Researcher: The target is a resolvase/invertase-type recombinase catalytic domain-containing protein from Streptomyces sp. NBS 14/10.

Target sequence: MSLGRTYQVDRYGIYERLSRVTEASTSIERQDEACRVEVRRRNGRVVGVWTDEGVSGAKPPLERPGMRELLDHVMGMDALMVWKIDRIARSFLGFAEIVKKLDDHNVALISATEPVDMSGPTGR

Starting nanobody, numbered sequentially: EVQLAESGGGLVEPGGSLRLSCAASGRAIRILIMGWGRQAPGKQRELVATIFIDGSTDYVDSVKGRFTISRDNAKNTVYLQMNSLKPEDTAVYYCNAIYVLPGGLLGFSWGQGTQVTVSS

The two are predicted to dock like this:
């Protein structure tokens, strides 16, 4: 799909992931709030939230329960919002594969924080 | 959006070497990740190697130790040095990029591809 078409992003999915549940509860809440604030700033609406708690970033993204369920619902969203790109994958090849699948369904991927924070994965 | 132009493919004997280049042009705030994929006849395209803007790299197991990815951020160009080539490496090689557009949108592009043929 050419990026030259008029692009309207209204429906946002949110994906959240943490490796450790005990610390993850606070971190999931912070990821969720950051993503929701950013969706509101863009005048969008959240159509779903998918979460993988206690799931290692080393686990292939397509084997994670939350990510699998999200991919079954991509037809209902215009964009997927994540706090940082490392929530999707801990390897560049894993990340690139997920981006390809979203692009195949015309779903944009948006980072809530990385246009401002360009130092790569931080605050792990 | 970002356009990608590959070069450096060709015919080489097993054990030989090739160096692929790919230049990115167009409008993006930053190009975060560049990489290479390949598609052999009758097979699905697979990712081969990636390099992040900070220089970190990742490779599929079948090319580790033989292929080296590098990038020149000033020229928005990525390279793939392919050594110890095998007939199994025969494929069309596609450059790819993941980049940031205004508004935090992440874009993804593939190039048109360059043929690599390893033949005895």
């Amino acid at each position: 799909m050419s990026l030259g078409r008029t692009y309207q992003v209204d429906r946002y999915g949110i994906y959240e992931r943490l490796s450790r549940v005990t610390e993850a509860s606070t971190s999931i809440e912070r990821q969720d709030e950051a993503c929701r604030v950013e969706v509101r700033r863009r005048n969008g609406r959240v159509v779903g939230v998918w979460t993988d708690e206690g799931v290692s970033g080393a686990k292939p993204p397509l084997e994670r329960p939350g990510m699998r369920e999200l991919l079954d619902h991509v037809m209902g969203m215009d964009a997927l919002m994540v706090w940082k790109i490392d929530r999707i994958a801990r390897s560049f090849l894993g990340f690139a594969e997920i981006v390809k699948k979203l692009d195949d369904h015309n779903v944009a991927l948006i980072s809530a924080t990385e246009p401002v924070d360009m130092s790569g994965p931080t605050g792990r | 959006e970002v356009q990608l132009a590959e070069s450096g493919g060709g015919l080489v004997e097993p054990g030989g070497s090739l160096r692929l280049s790919c230049a990115a042009s167009g409008r993006a705030i930053r190009i975060l990740i560049m990489g290479w994929g390949r598609q052999a006849p009758g097979k699905q395209r697979e990712l081969v190697a990636t390099i992040f803007i900070d220089g970190s790299t990742d490779y599929v197991d079948s090319v580790k130790g033989r292929f080296t990815i590098s990038r020149d951020n000033a020229k928005n160009t990525v390279y793939l040095q392919m050594n110890s080539l095998k007939p199994e490496d025969t494929a069309v090689y596609y450059c790819n990029a993941i980049y940031v557009l205004p508004g935090g949108l992440l874009g993804f592009s593939w190039g048109q591809g360059t043929q690599v043929t390893v033949s005895s």

Modeller: All structures and binding changes here come from computer predictions, with nothing measured at the bench.

Researcher: What does G104D do? This CDR3 glycine only grazes target R42, L109, I110, S111 and P115.

Modeller: It underperforms the starting design in silico and is not carried forward. The mutant cannot be placed reliably on the target. Perhaps the loop needs glycine's flexibility or has no room for a charged side chain.

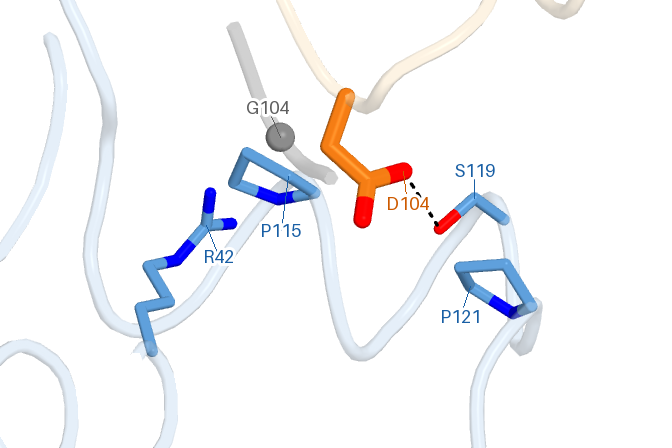
G104D near target R42 and P115, with old side chains in gray, new ones in orange and target residues in blue. In every panel, a dashed line is a polar contact in that particular model; the description keeps to bonds found in a majority of the models.

Researcher: And L106M? This CDR3 leucine rests against target L109, and their backbones share a hydrogen bond.

Modeller: Predicted binding is improved, making this the best design so far. Methionine keeps both interactions and adds target I85 and M118. As the pose shifts, binder L32 meets target M118 and binder L105 meets target V9. A longer, flexible side chain probably reaches further into this hydrophobic patch.

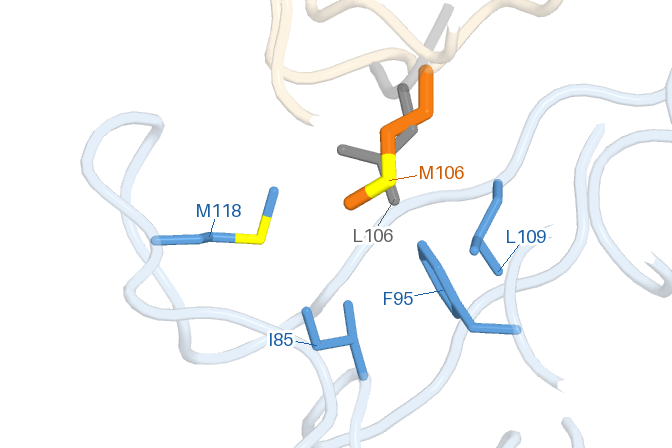
L106M with target I85, F95, L109 and M118.

Researcher: What about L32F in CDR1, where leucine now touches target M118?

Modeller: It is predicted to weaken binding sharply, so leucine stays. No dependable pose emerges, leaving the cause uncertain, though the rigid ring may be too bulky.

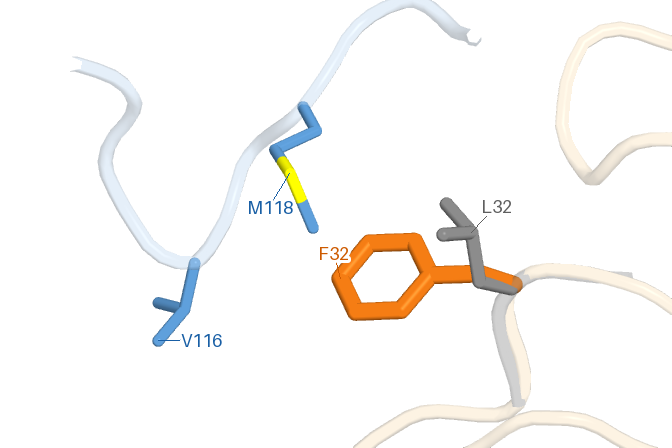
L32F laid onto the earlier design's pose, near target V116 and M118.

Researcher: F52A changes a CDR2 phenylalanine that lies against target F92. How does it fare?

Modeller: It outperforms the best design so far by a wide margin in silico and takes its place. Alanine still touches target F92, the pose moves, and framework L47 gains target K100. Removing the ring may let the surfaces settle together more comfortably.

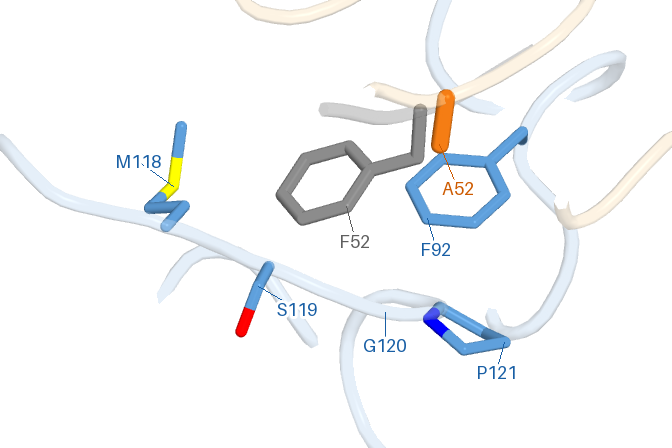
F52A with target F92, M118 and P121.

Researcher: Suppose S56I and L105F come together. CDR2 S56 touches target F92, and CDR3 L105 touches target V9, A108 and I110.

Modeller: Predicted binding is essentially unchanged, and neither replacement is kept. Isoleucine stays on target F92. Phenylalanine adds target L3 and A79, while binder L101 also reaches L3. Both sites seem to tolerate larger hydrophobic groups, although opposing effects could cancel.

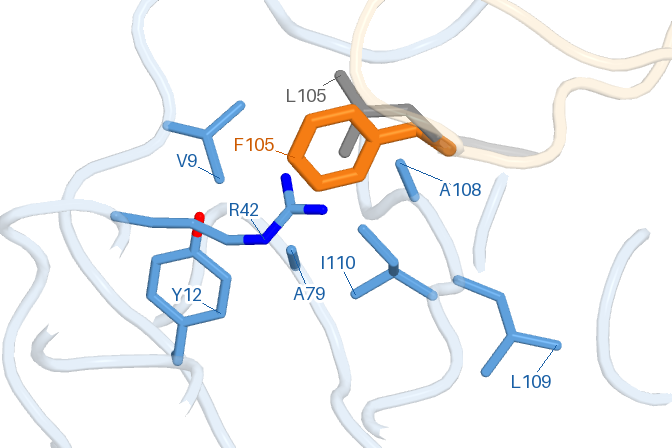
L105F with target V9, A79, A108 and I110.

Researcher: How about L105A with M106V? Binder L105 covers target V9, A108 and I110, while M106 now contacts target I85, L109 and I110.

Modeller: The mutant underperforms badly in silico and is dropped. Alanine merely brushes target L109 and I110. Valine retains L109 and the backbone bond, but trades I85 and I110 for target V99. The pose shifts, and binder V100 loses target V116. Shorter side chains probably leave this surface underfilled, though their effects cannot be separated.

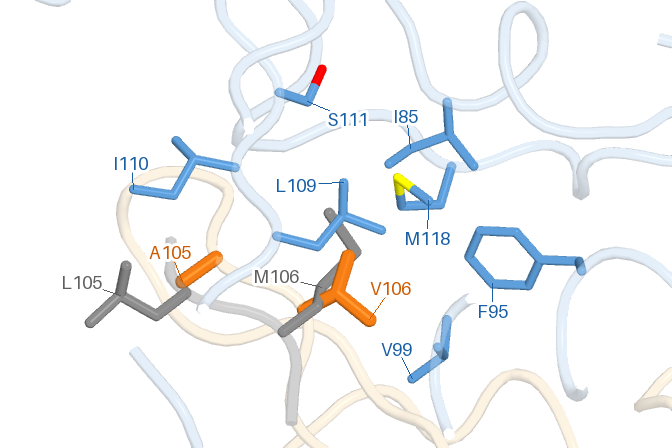
L105A and M106V with target I85, V99, L109 and I110.

Researcher: What does L32F do now that A52 is present? The leucine still sits against target M118.

Modeller: Predicted binding is again greatly reduced, and leucine remains. Phenylalanine finds no stable partner, binder L47 loses target L93 and K100, and binder S56 loses target F92. The ring seems to disturb the fit well beyond CDR1.

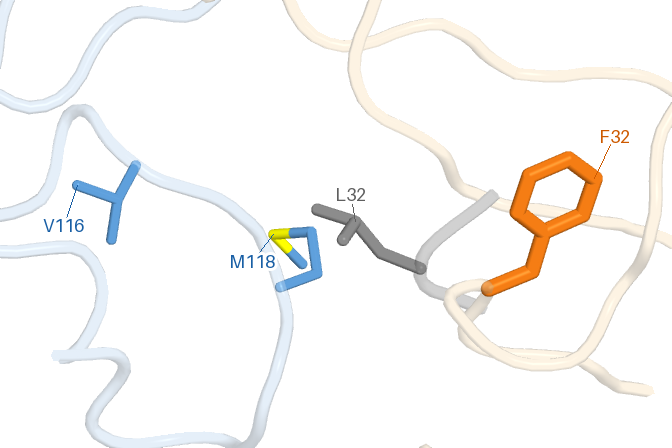
L32F near target V116 and M118.

Researcher: Take Y99K with L105R in CDR3. Y99 has no consistent target contact, while L105 lies on target V9, A108 and I110.

Modeller: The pair is predicted to weaken binding considerably and is discarded. Lysine has no regular partner either, and arginine keeps target A108 and I110 but loses V9. A charge may suit that hydrophobic patch poorly, or the tyrosine may have supported the loop.

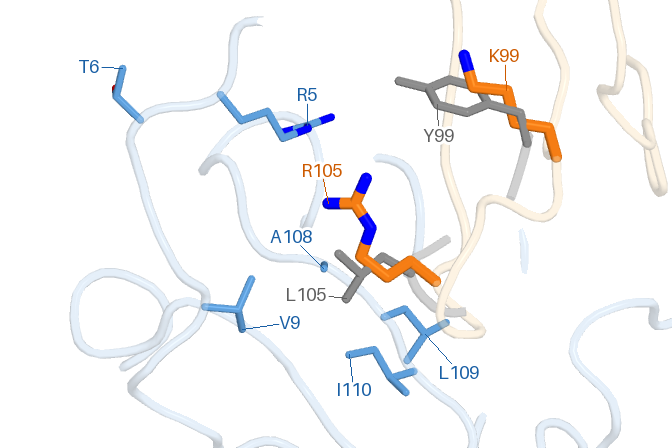
Y99K and L105R with target V9, A108 and I110.

Researcher: And L105Y alone, replacing the same leucine on target V9, A108 and I110?

Modeller: It performs about equally in silico, so leucine stays. Tyrosine keeps those partners, adds target A79, and hydrogen-bonds to target Y12 and R42. The pose shifts, and binder L47 loses target K100. The new bonds may only repay the cost of shedding water.

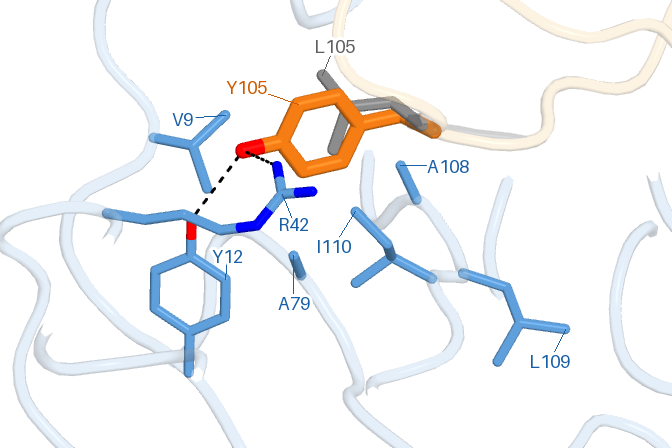
L105Y with target V9, Y12, R42, A79 and I110.

Researcher: What happens with S56T, where the serine touches target F92?

Modeller: Predicted binding holds roughly steady, and the replacement is not adopted. Threonine maintains that contact, while binder L47 loses target K100. The extra methyl group appears to matter little.

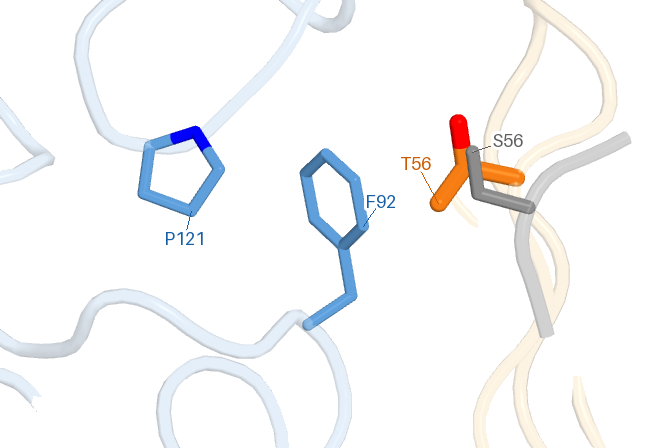
S56T with target F92 and P121.

Researcher: What of I98Y? This CDR3 isoleucine nestles against F95, A96 and V99 on a target helix.

Modeller: It is predicted to weaken binding severely, so isoleucine is retained. The model cannot settle on a pose. A large ring with a polar tip plausibly fits poorly against this hydrophobic face.

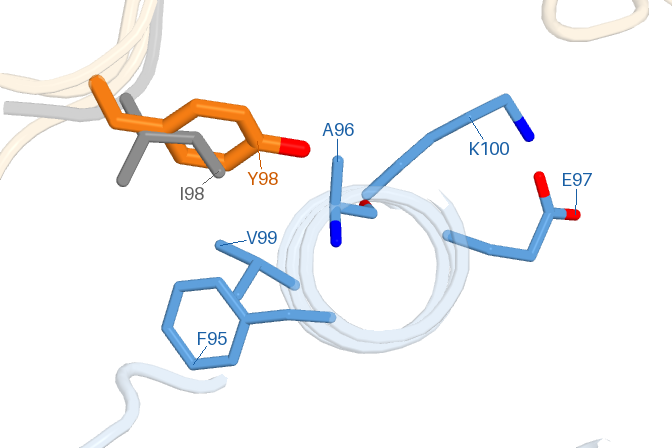
I98Y laid onto the earlier design's pose, near target F95, A96 and V99.

Researcher: And D58Q? This CDR2 aspartate touches target L93 and hydrogen-bonds to its backbone.

Modeller: Predicted binding is strongly reduced, and aspartate stays. Glutamine touches target S91 and F92 and bonds to the F92 and L93 backbones, so the contacts don't readily explain the drop. Binder L47 loses target K100, but that also happens in neutral mutants. A short, negative side chain may better suit the exposed backbone NH groups at the start of this helix.

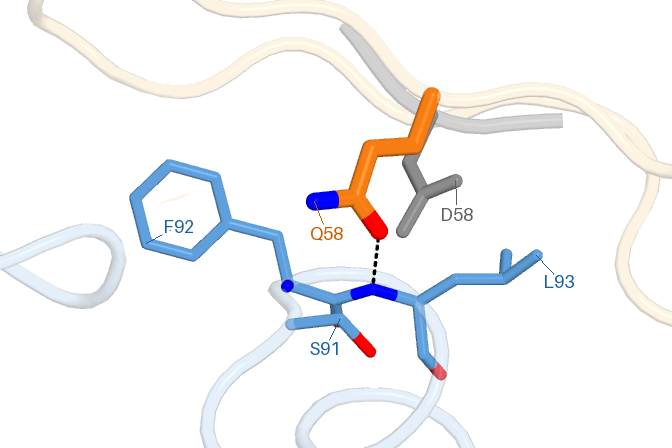
D58Q with target S91, F92 and L93.

Researcher: How does L105Y fare with G107K? Binder L105 contacts target V9, A108 and I110, and CDR3 G107 just skims target V99.

Modeller: The mutant outperforms in silico and becomes the best design so far. Lysine forms a salt bridge with target D103, hydrogen-bonds to target N106 and touches A108. Tyrosine adds target Y7 and A79 and bonds to Y12 and R42. Binder R30, D58 and F108 gain hydrogen bonds to target M118, F92 and D103 respectively, while binder L47 loses target L93 and K100. Since L105Y alone is neutral, lysine's charge pairing probably drives the gain, possibly with tyrosine's help.

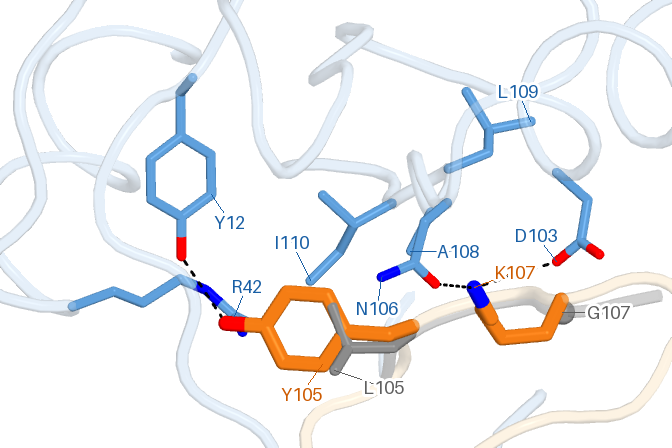
L105Y and G107K with target Y12, R42, D103 and N106.

Researcher: Consider G103H with Y105T. The backbone of CDR3 G103 bonds to target R42. Binder Y105 covers target Y7, V9, A79, A108 and I110 and bonds to Y12 and R42.

Modeller: It underperforms heavily in silico and is set aside. Histidine keeps the backbone bond and touches target Y7, but threonine holds only A108 and I110. Binder K107 loses target A108, and binder F108 loses its bond to target D103. Removing the tyrosine ring is a likely cause, though losing glycine could also strain the loop.

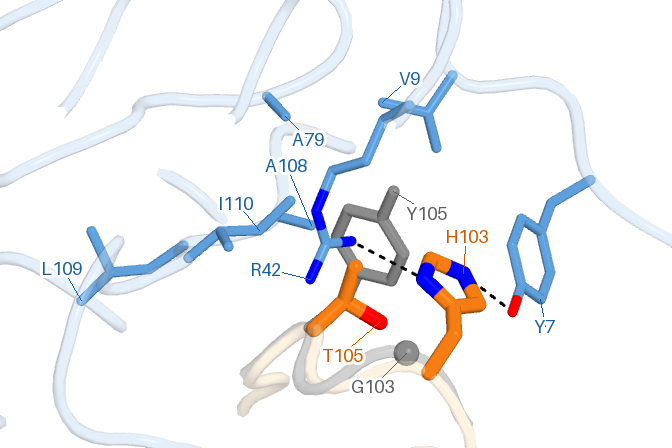
G103H and Y105T with target Y7, V9, R42 and I110.

Researcher: And D58V with G103W? Binder D58 touches target L93 and bonds to the F92 and L93 backbones, while binder G103 has its backbone bond to target R42.

Modeller: Predicted binding is much reduced, and neither replacement is kept. Valine touches target F92 but cannot make aspartate's hydrogen bonds. Tryptophan keeps the R42 bond and meets target Y7. The pose shifts, binder T50 loses target L93, and binder Y105 loses both hydrogen bonds. Either replacement could be responsible.

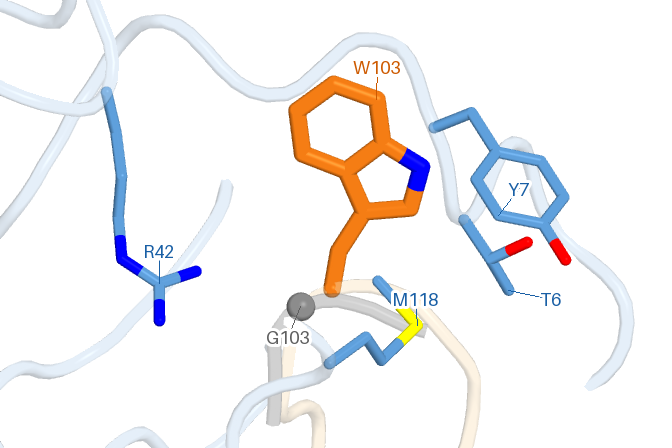
G103W with target T6, Y7 and R42.

Researcher: Which design comes out best overall?

Modeller: The one carrying F52A, L105Y, L106M and G107K. It far outperforms the start in silico, with a confidently predicted interface.

Its sequence: EVQLAESGGGLVEPGGSLRLSCAASGRAIRILIMGWGRQAPGKQRELVATIAIDGSTDYVDSVKGRFTISRDNAKNTVYLQMNSLKPEDTAVYYCNAIYVLPGGYMKFSWGQGTQVTVSS

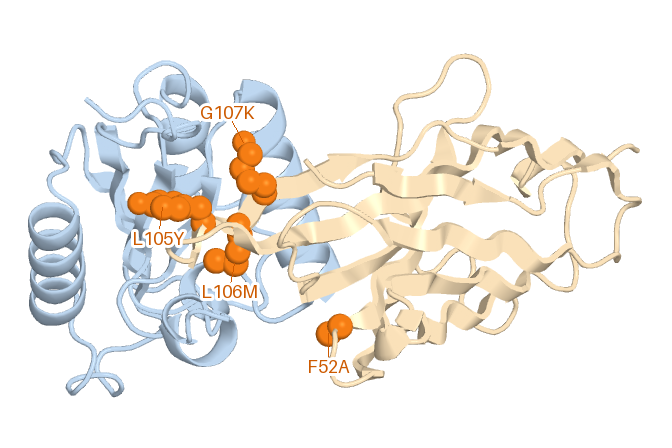
The whole final complex, with the target pale blue, the binder pale orange and side chains that differ from the start as orange spheres.

Researcher: What does this target want from a binder?

Modeller: The predictions favor covering two largely hydrophobic surfaces. Along the target helix from F92 to K100, binder I33, L47, T50, I98, F108 and W110 provide packing. Small alanine is preferred to phenylalanine at binder position 52, aspartate at 58 anchors the helix backbone, and 56 is fairly tolerant.

Around the target strand bearing A108, L109 and I110, they favor leucine or an aromatic at binder position 105, methionine at 106 with its backbone bond to target L109, and a lysine at 107 that reaches target D103.

They argue against phenylalanine at binder position 32, tyrosine at 98, aspartate at 104 and replacing D58. Small or charged residues at 105, valine at 106, lysine at 99 and bulky replacements of binder G103 also look unfavorable, though that evidence comes only from paired replacements.